Side-chain edits in a minibinder against a Proteus GNAT family acetyltransferase

The site on this GNAT family acetyltransferase from Proteus posed a mixed chemical problem. A binder had to satisfy the backbone hydrogen-bonding groups of a strand edge, cover the face of an adjoining helix, and accommodate the lysine and arginine side chains around both.

Target sequence: MKIRLATLSELHLISQIDTYAQIHSSRIDEIKTWINENSLYLVVVDTVIVAYGVFHYRFFQCGFIELIMVDENYRSQGLATKLITYFKASSKTAKIFTSTNQSNLKMKTILSRSGFVESGCVDNLDEDDTELIYYFNTLNM

Starting minibinder, 65 residues: RAALLVLDFRDDGAVIIEARPEDATPEELEPMIRVVRYVLAHNRPLTPEQRARHEALLAELEALQ

The two are predicted to dock like this:
């Protein structure tokens, strides 16, 4: 199993594992942008793309995990944790942030087990489902 | 430009790094160094040969800074 940057030639394969992209074509444009910015990382098993994660430095100039997407057939195999570990190890900035909806119990558990702590919230993005901000300091690794 | 840095997670739990240091910008070198140091510090299943290869890679990366 390998983790690496995506290339633009892989756009359609990446879009196929993204359940949001199957419904919302705007996600395909986002994926293309993330690839061109060198922000989109793949998890590959035997040449098959099974997950991706997006990591950039556009949250107050700090590292930010924008999105983790795991193929439905590969969930619960620790792929999100491996991507998070990769981002923690490779970040240019000591401070890393991410966010998830308060209702997303799975991601909250993954982030807590990965050493992230709550660092604030943003209301009014989704009705009655606050966006929680999570924080990790790579100097504590 | 892709594949400047590849982490290969082996079945025995080893994490093997494949890198192209000569193709990296100065800004790209820093994350590569951090990942190699992390693997050397935390990845116990490395054989002596794999460890030596990662140590050599780290030395090469540090020389390019």
């Amino acid at each position: 199993m390998k983790i690496r940057l995506a290339t633009l030639s892989e756009l359609h394969l990446i879009s196929q594992i993204d359940t949001y992209a199957q419904i919302h074509s705007s996600r395909i444009d986002e994926i293309k942008t993330w690839i061109n910015e060198n922000s989109l990382y793949l998890v590959v098993v035997d040449t098959v793309i099974v997950a991706y994660g997006v990591f950039h430095y556009r949250f107050f100039q700090c590292g930010f995990i924008e999105l983790i997407m795991v193929d439905e057939n590969y969930r619960s195999q620790g792929l999100a944790t491996k991507l998070i570990t990769y981002f923690k190890a490779s970040s240019k900035t000591a401070k890393i942030f991410t966010s998830t909806n308060q209702s997303n119990l799975k991601m909250k558990t993954i982030l807590s087990r990965s050493g992230f702590v709550e660092s604030g919230c943003v209301d009014n993005l989704d009705e009655d489902d606050t966006e929680l901000i999570y924080y990790f300091n790579t100097l504590n690794m | 430009r892709a594949a400047l840095l590849v982490l290969d997670f082996r079945d025995d739990g080893a994490v093997i790094i494949e890198a192209r240091p000569e193709d990296a910008t100065p800004e790209e070198l820093e994350p590569m160094i951090r990942v190699v140091r992390y693997v050397l510090a935390h990845n116990r299943p490395l054989t002596p040969e794999q460890r030596a290869r990662h140590e050599a890679l780290l030395a090469e990366l540090e020389a390019l800074q």

All structures and binding effects described here were computed, and none was measured.

In the starting model, the binder's first strand paired with the target through backbone hydrogen bonds from Leu7 to target Ile3 and from Phe9 to target Met1. The binder's first helix laid Pro31, Val35 and Tyr38 along the target helix and loop spanning Thr85 to Lys92. Each round edited the best design so far, called the reference, which was initially the starting design.

Round 1 introduced P31E in the binder's first helix, and the variant's predicted binding underperformed the reference. Pro31 had rested against target Ser90 and Lys92. Glutamate could in principle pair with the lysine, but the variant could not be placed reliably on the target, so there was no evidence that it did.

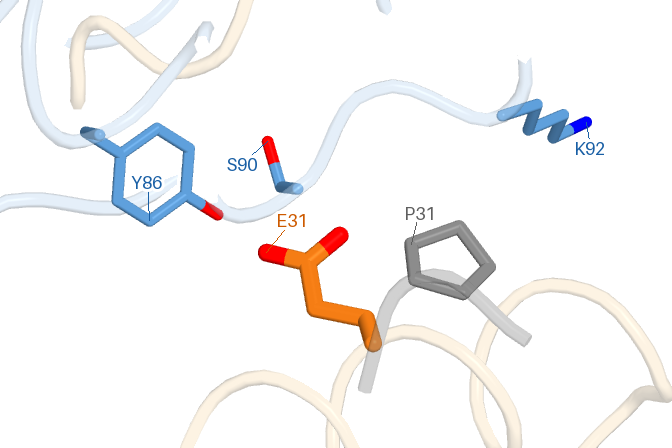
P31E laid onto the earlier design's pose, with the old side chain gray, the new one orange, and target Tyr86, Ser90 and Lys92 blue. Only one of the repeated predictions is pictured each time, with dashes for its possible hydrogen bonds; the text follows the consensus of the predictions, so the two can differ.

Round 2 tested P31Y, and the variant's computed affinity seemed lower than that of the reference. No dependable binding mode emerged. A large aromatic ring may have fitted poorly where the compact proline met target Ser90 and Lys92.

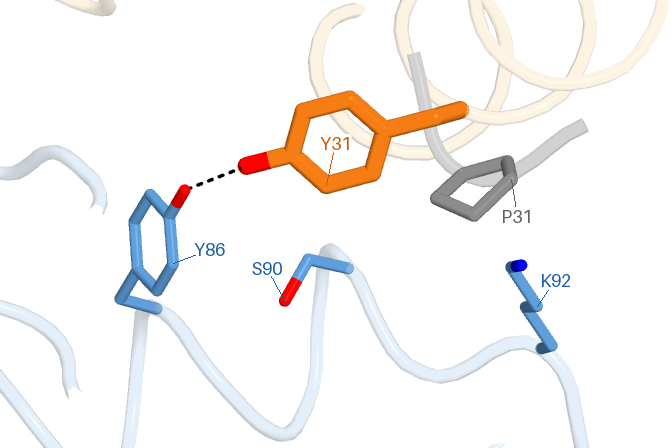
P31Y beside target Tyr86, Ser90 and Lys92.

In round 3, the prediction was that L5E would make binding weaker. Binder Leu5, in the first strand, had lain against target Tyr86, and the variant's position was uncertain. A carboxylate is costly to shield from water and was probably a poor substitute for a hydrocarbon next to that ring.

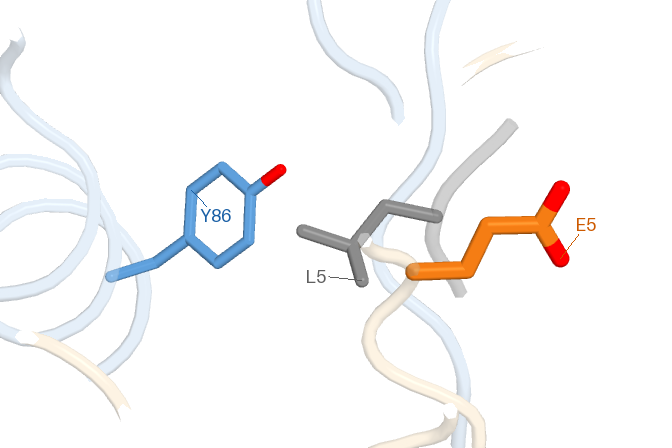
L5E beside target Tyr86.

Carrying V15I in round 4, the binder was improved in modelled binding. Neither valine nor isoleucine at this second-strand position kept a steady contact with the target, but binder Leu5 gained a backbone hydrogen bond to target Tyr86. The extra methylene may have acted indirectly, by adjusting the binder's internal packing. The V15I design became the reference.

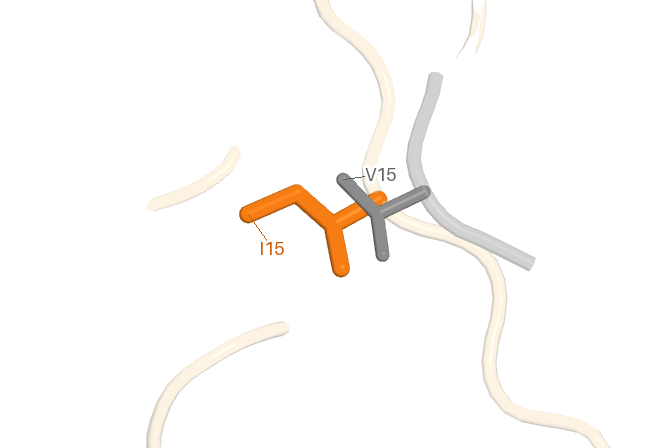
V15I, with no target residue near enough to be drawn.

Round 5 applied P31E to the new reference, and the variant underperformed it by a wide margin in predicted binding. Proline had again been in contact with target Ser90 and Lys92, and its replacement again left the complex poorly defined. Ile15 was evidently not enough to make the edit acceptable.

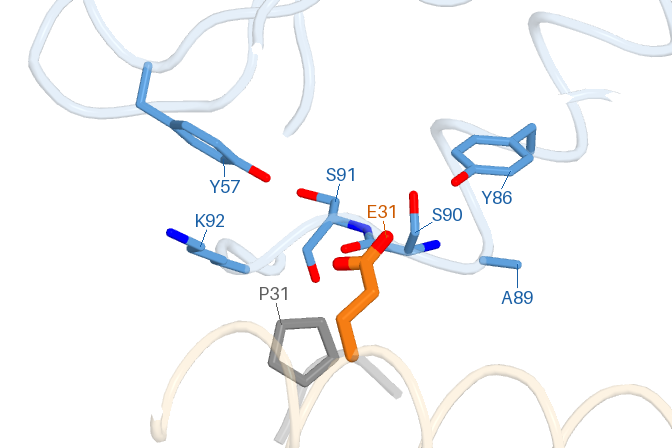
P31E laid onto the earlier design's pose, with target Tyr57, Tyr86, Ala89, Ser90, Ser91 and Lys92.

With V6E in round 6, affinity appeared lower than the reference's in the model. Binder Val6, in the first strand, had touched target Lys2 and Arg4. Although glutamate complemented their charges, the variant found no convincing placement. Valine's preference for strand geometry and its contact with the long target side chains may have mattered more than charge.

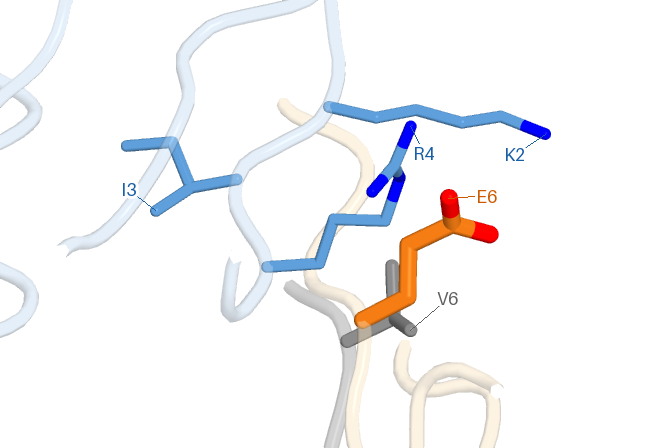
V6E beside target Lys2, Ile3 and Arg4.

Round 7 tested L7H+E18K, which on this prediction would make binding much weaker. Binder Leu7 had paired with target Ile3 and leaned on Tyr86, while Glu18, in the binder's second strand, had formed a salt bridge with target Lys2. The variant gave no trustworthy complex. A polar ring in a hydrophobic contact and a lysine facing a lysine were both plausible liabilities, but their effects could not be separated.

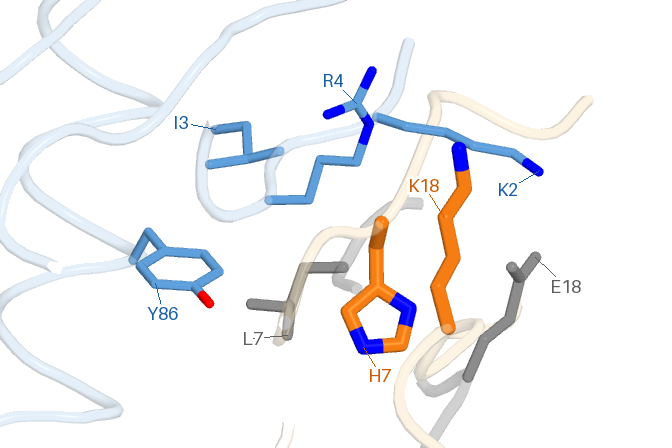
L7H+E18K laid onto the earlier design's pose, with target Lys2, Ile3, Arg4 and Tyr86.

With L7F in round 8, the binder was improved in predicted binding relative to the reference. Phe7 kept the backbone bond to target Ile3 and the contact with Tyr86, and also reached Ala89, suggesting that the larger ring better filled the space against the target helix. Binder Leu5 picked up packing against target Tyr86, and binder Arg34 bonded to the backbone of Ala89, although binder Val35 lost target Ser90 and binder Tyr38 lost target Met141. The reference now carried V15I+L7F.

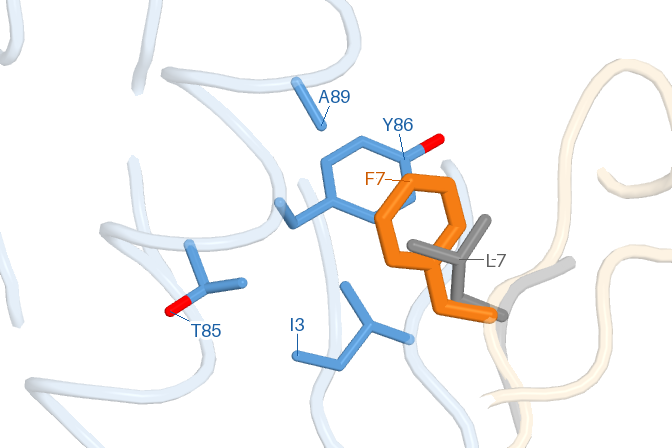
L7F among target Ile3, Thr85, Tyr86 and Ala89.

In round 9, the L5M variant fell far short of the reference in computed binding. Binder Leu5 had provided both a backbone hydrogen bond and packing at target Tyr86, and with methionine the bound arrangement was unresolved. Since methionine is also nonpolar, leucine's branched shape and lower flexibility may have been important.

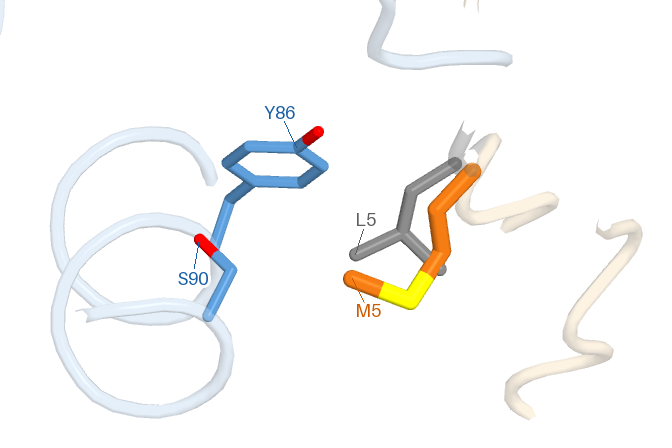
L5M beside target Tyr86 and Ser90.

Round 10 repeated V6E on the current reference, and predicted affinity seemed much lower. This time Glu6 stayed against target Lys2 and Arg4 and formed a salt bridge with Lys2, but binder Glu18 lost its own bridge to that lysine. Binder Leu5 shifted its packing from target Tyr86 to Ser90, and binder Ala3 met target Leu5. The edit apparently traded one ion pair for another while disturbing the strand's packing.

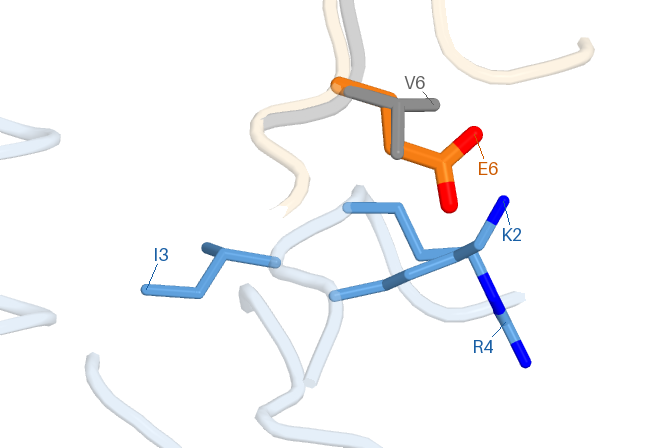
V6E with target Lys2, Ile3 and Arg4.

In round 11, the model indicated that A2Y would weaken binding. Ala2, in the loop at the binder's N terminus, had only grazed target Arg4, Leu5 and Thr7, whereas tyrosine settled against Thr7. That closer contact did not explain the decline.

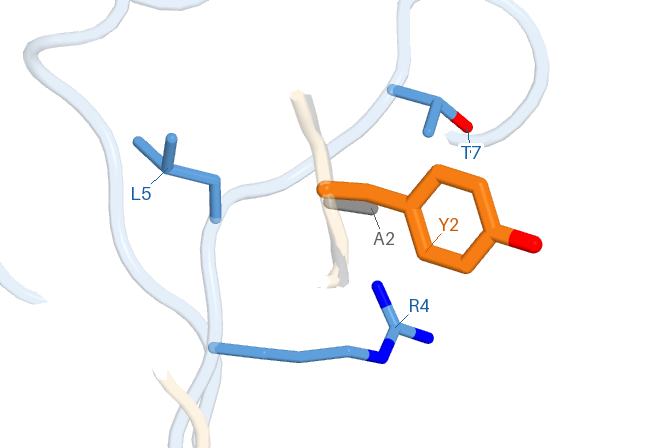
A2Y near target Arg4, Leu5 and Thr7.

Carrying F9I in round 12, the binder was greatly impaired in predicted binding. Ile9 retained the backbone bond to target Met1 and the packing against Met1 and Lys82, but no longer reached Ile3. Binder Leu5 and Pro31 lost their packing against target Tyr86 and Ser90, respectively, while binder Tyr38 regained target Met141. The shorter side chain probably could not fill the gap between the target's strand and helix as the ring had.

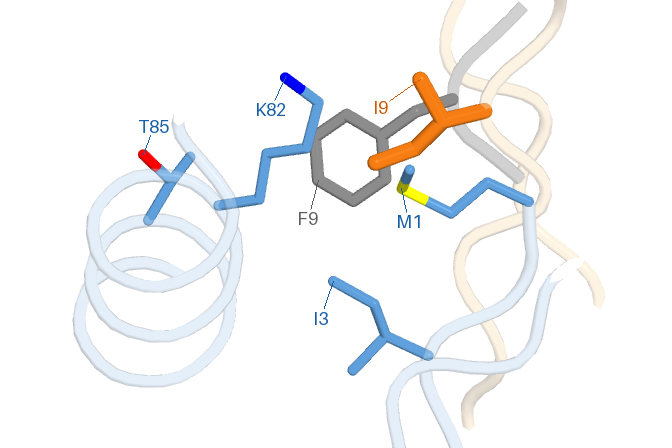
F9I among target Met1, Ile3, Lys82 and Thr85.

Round 13 introduced L5F, and the variant's modelled binding substantially underperformed the reference. Binder Leu5 had sat against target Tyr86, and no reliable structure supported ring stacking in its place. With a charged, a flexible and an aromatic replacement all disfavored, the position appeared to depend on leucine's particular shape.

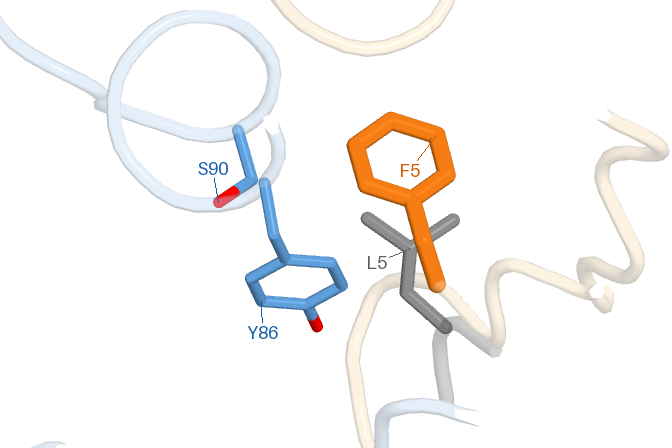
L5F beside target Tyr86 and Ser90.

For D8M in round 14, computed affinity appeared far below that of the reference. Binder Asp8 had contacted target Lys2 from between the two strand-pairing residues, and the variant's docking was uncertain. Removing a negative charge near the lysine may have been costly, even though Asp8 had shown no salt bridge.

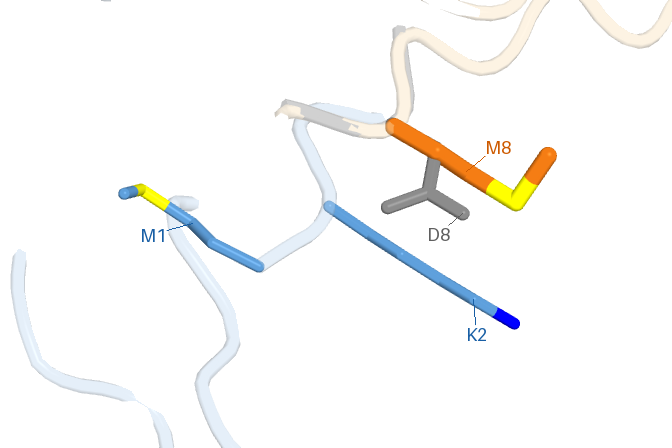
D8M beside target Met1 and Lys2.

Round 15 combined A2I+E18K, which was predicted to make binding much weaker. Binder Ala2 had made only glancing contact with the target, whereas binder Glu18 had been paired with target Lys2. The variant could not be positioned with confidence. The charge reversal, shared with round 7, was the likelier cause, but E18K was never tested alone.

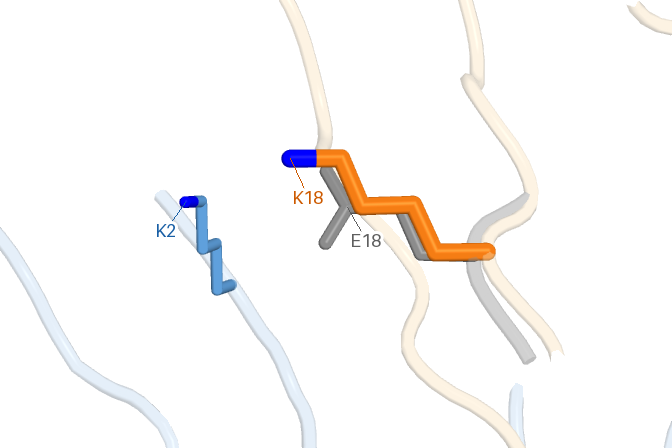
The E18K edit beside target Lys2.

With F9V in round 16, the binder was severely impaired in modelled binding. Binder Phe9 had spanned target Met1, Ile3 and Lys82, and valine left no well-defined complex. Together with F9I, this suggested that smaller, beta-branched side chains could not replace the ring, however well they suit a strand.

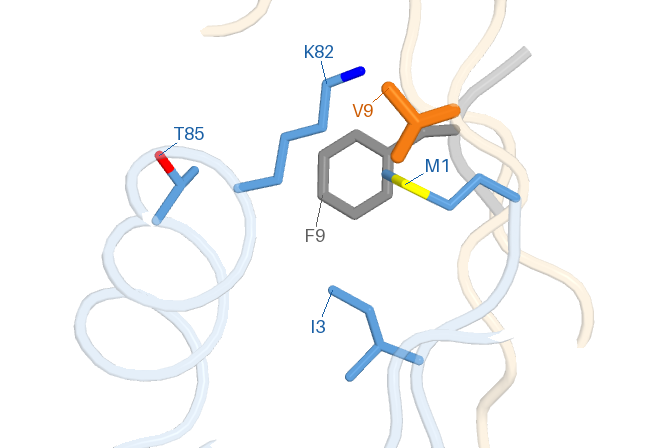
F9V among target Met1, Ile3, Lys82 and Thr85.

In round 17, the F7Y variant trailed the reference badly in predicted binding. Binder Phe7 had lain against target Tyr86 and Ala89, and adding a single hydroxyl made the placement unreliable. The hydroxyl may have been crowded or buried without a partner, consistent with a snug, nonpolar space.

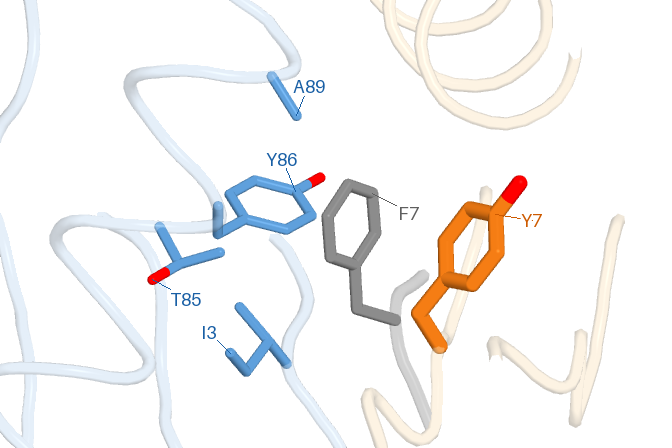
F7Y among target Ile3, Thr85, Tyr86 and Ala89.

Round 18 tested P31E+P45Y, and the variant's predicted affinity seemed much higher than the reference's. Where binder Pro31 had touched target Ser90 and Ser91, Glu31 kept the Ser90 contact and hydrogen-bonded to Tyr86. Position 45, in a binder loop, had no persistent target contact before or after. Binder Ala3 and Phe9 gained contacts with target Arg4 and Thr85, respectively, and binder Arg34 bonded to the backbone of Ser90. Meanwhile, binder Leu5 lost both interactions with target Tyr86, and binder Val6 lost target Arg4.

Glu31 thus appeared to take over from Leu5 as the hydrogen-bonding partner of Tyr86. Because P31E alone had twice fared worse, its benefit, if any, may have depended on Phe7, Tyr45 or both, and neither new edit could be credited separately. Both were kept.

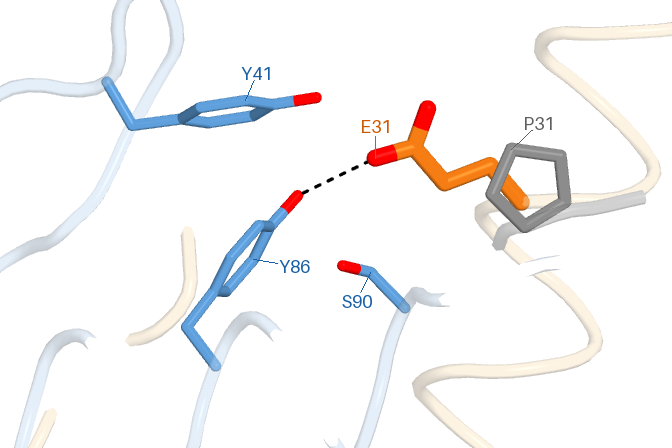
P31E with the old binder laid onto the new pose, showing target Tyr41, Tyr86 and Ser90.

The best design overall carried L7F+V15I+P31E+P45Y and was predicted to bind far better than the starting design.

Final sequence: RAALLVFDFRDDGAIIIEARPEDATPEELEEMIRVVRYVLAHNRYLTPEQRARHEALLAELEALQ

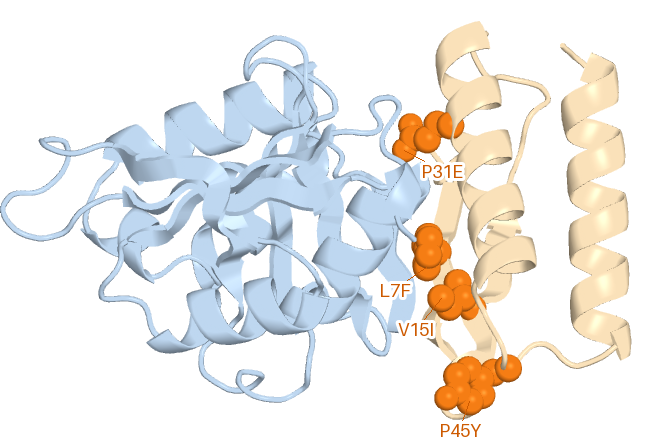
The whole final complex, with the target pale blue, the binder pale orange, and side chains that differ from the start as orange spheres.

For this target, the predictions favored a binder strand paired with target Met1 and Ile3 and carrying phenylalanine at positions 7 and 9, where the rings reached the target helix. Around target Lys2, they favored retaining binder Val6, Asp8 and probably Glu18. Leucine was preferred at position 5 whenever that position was tested, although its Tyr86 contact was absent from the final model. Away from the interface, isoleucine was preferred to valine at position 15.

The binder's first helix supplied the other half of the interface. Val35, Tyr38 and His42 together covered target Thr85, Ala89, Ser90 and Met141, Arg34 bonded to the target backbone, and Glu27 paired with target Lys92, though none of these binder positions was varied. Glutamate at position 31 was favored only in the company of Phe7 and Tyr45.

The predictions argued against polar rings at binder position 7, smaller branched residues at 9, tyrosine at 2 or 31 and, tentatively, a positive charge at 18. They also disfavored glutamate at 6, where a new salt bridge appeared merely to displace an existing one.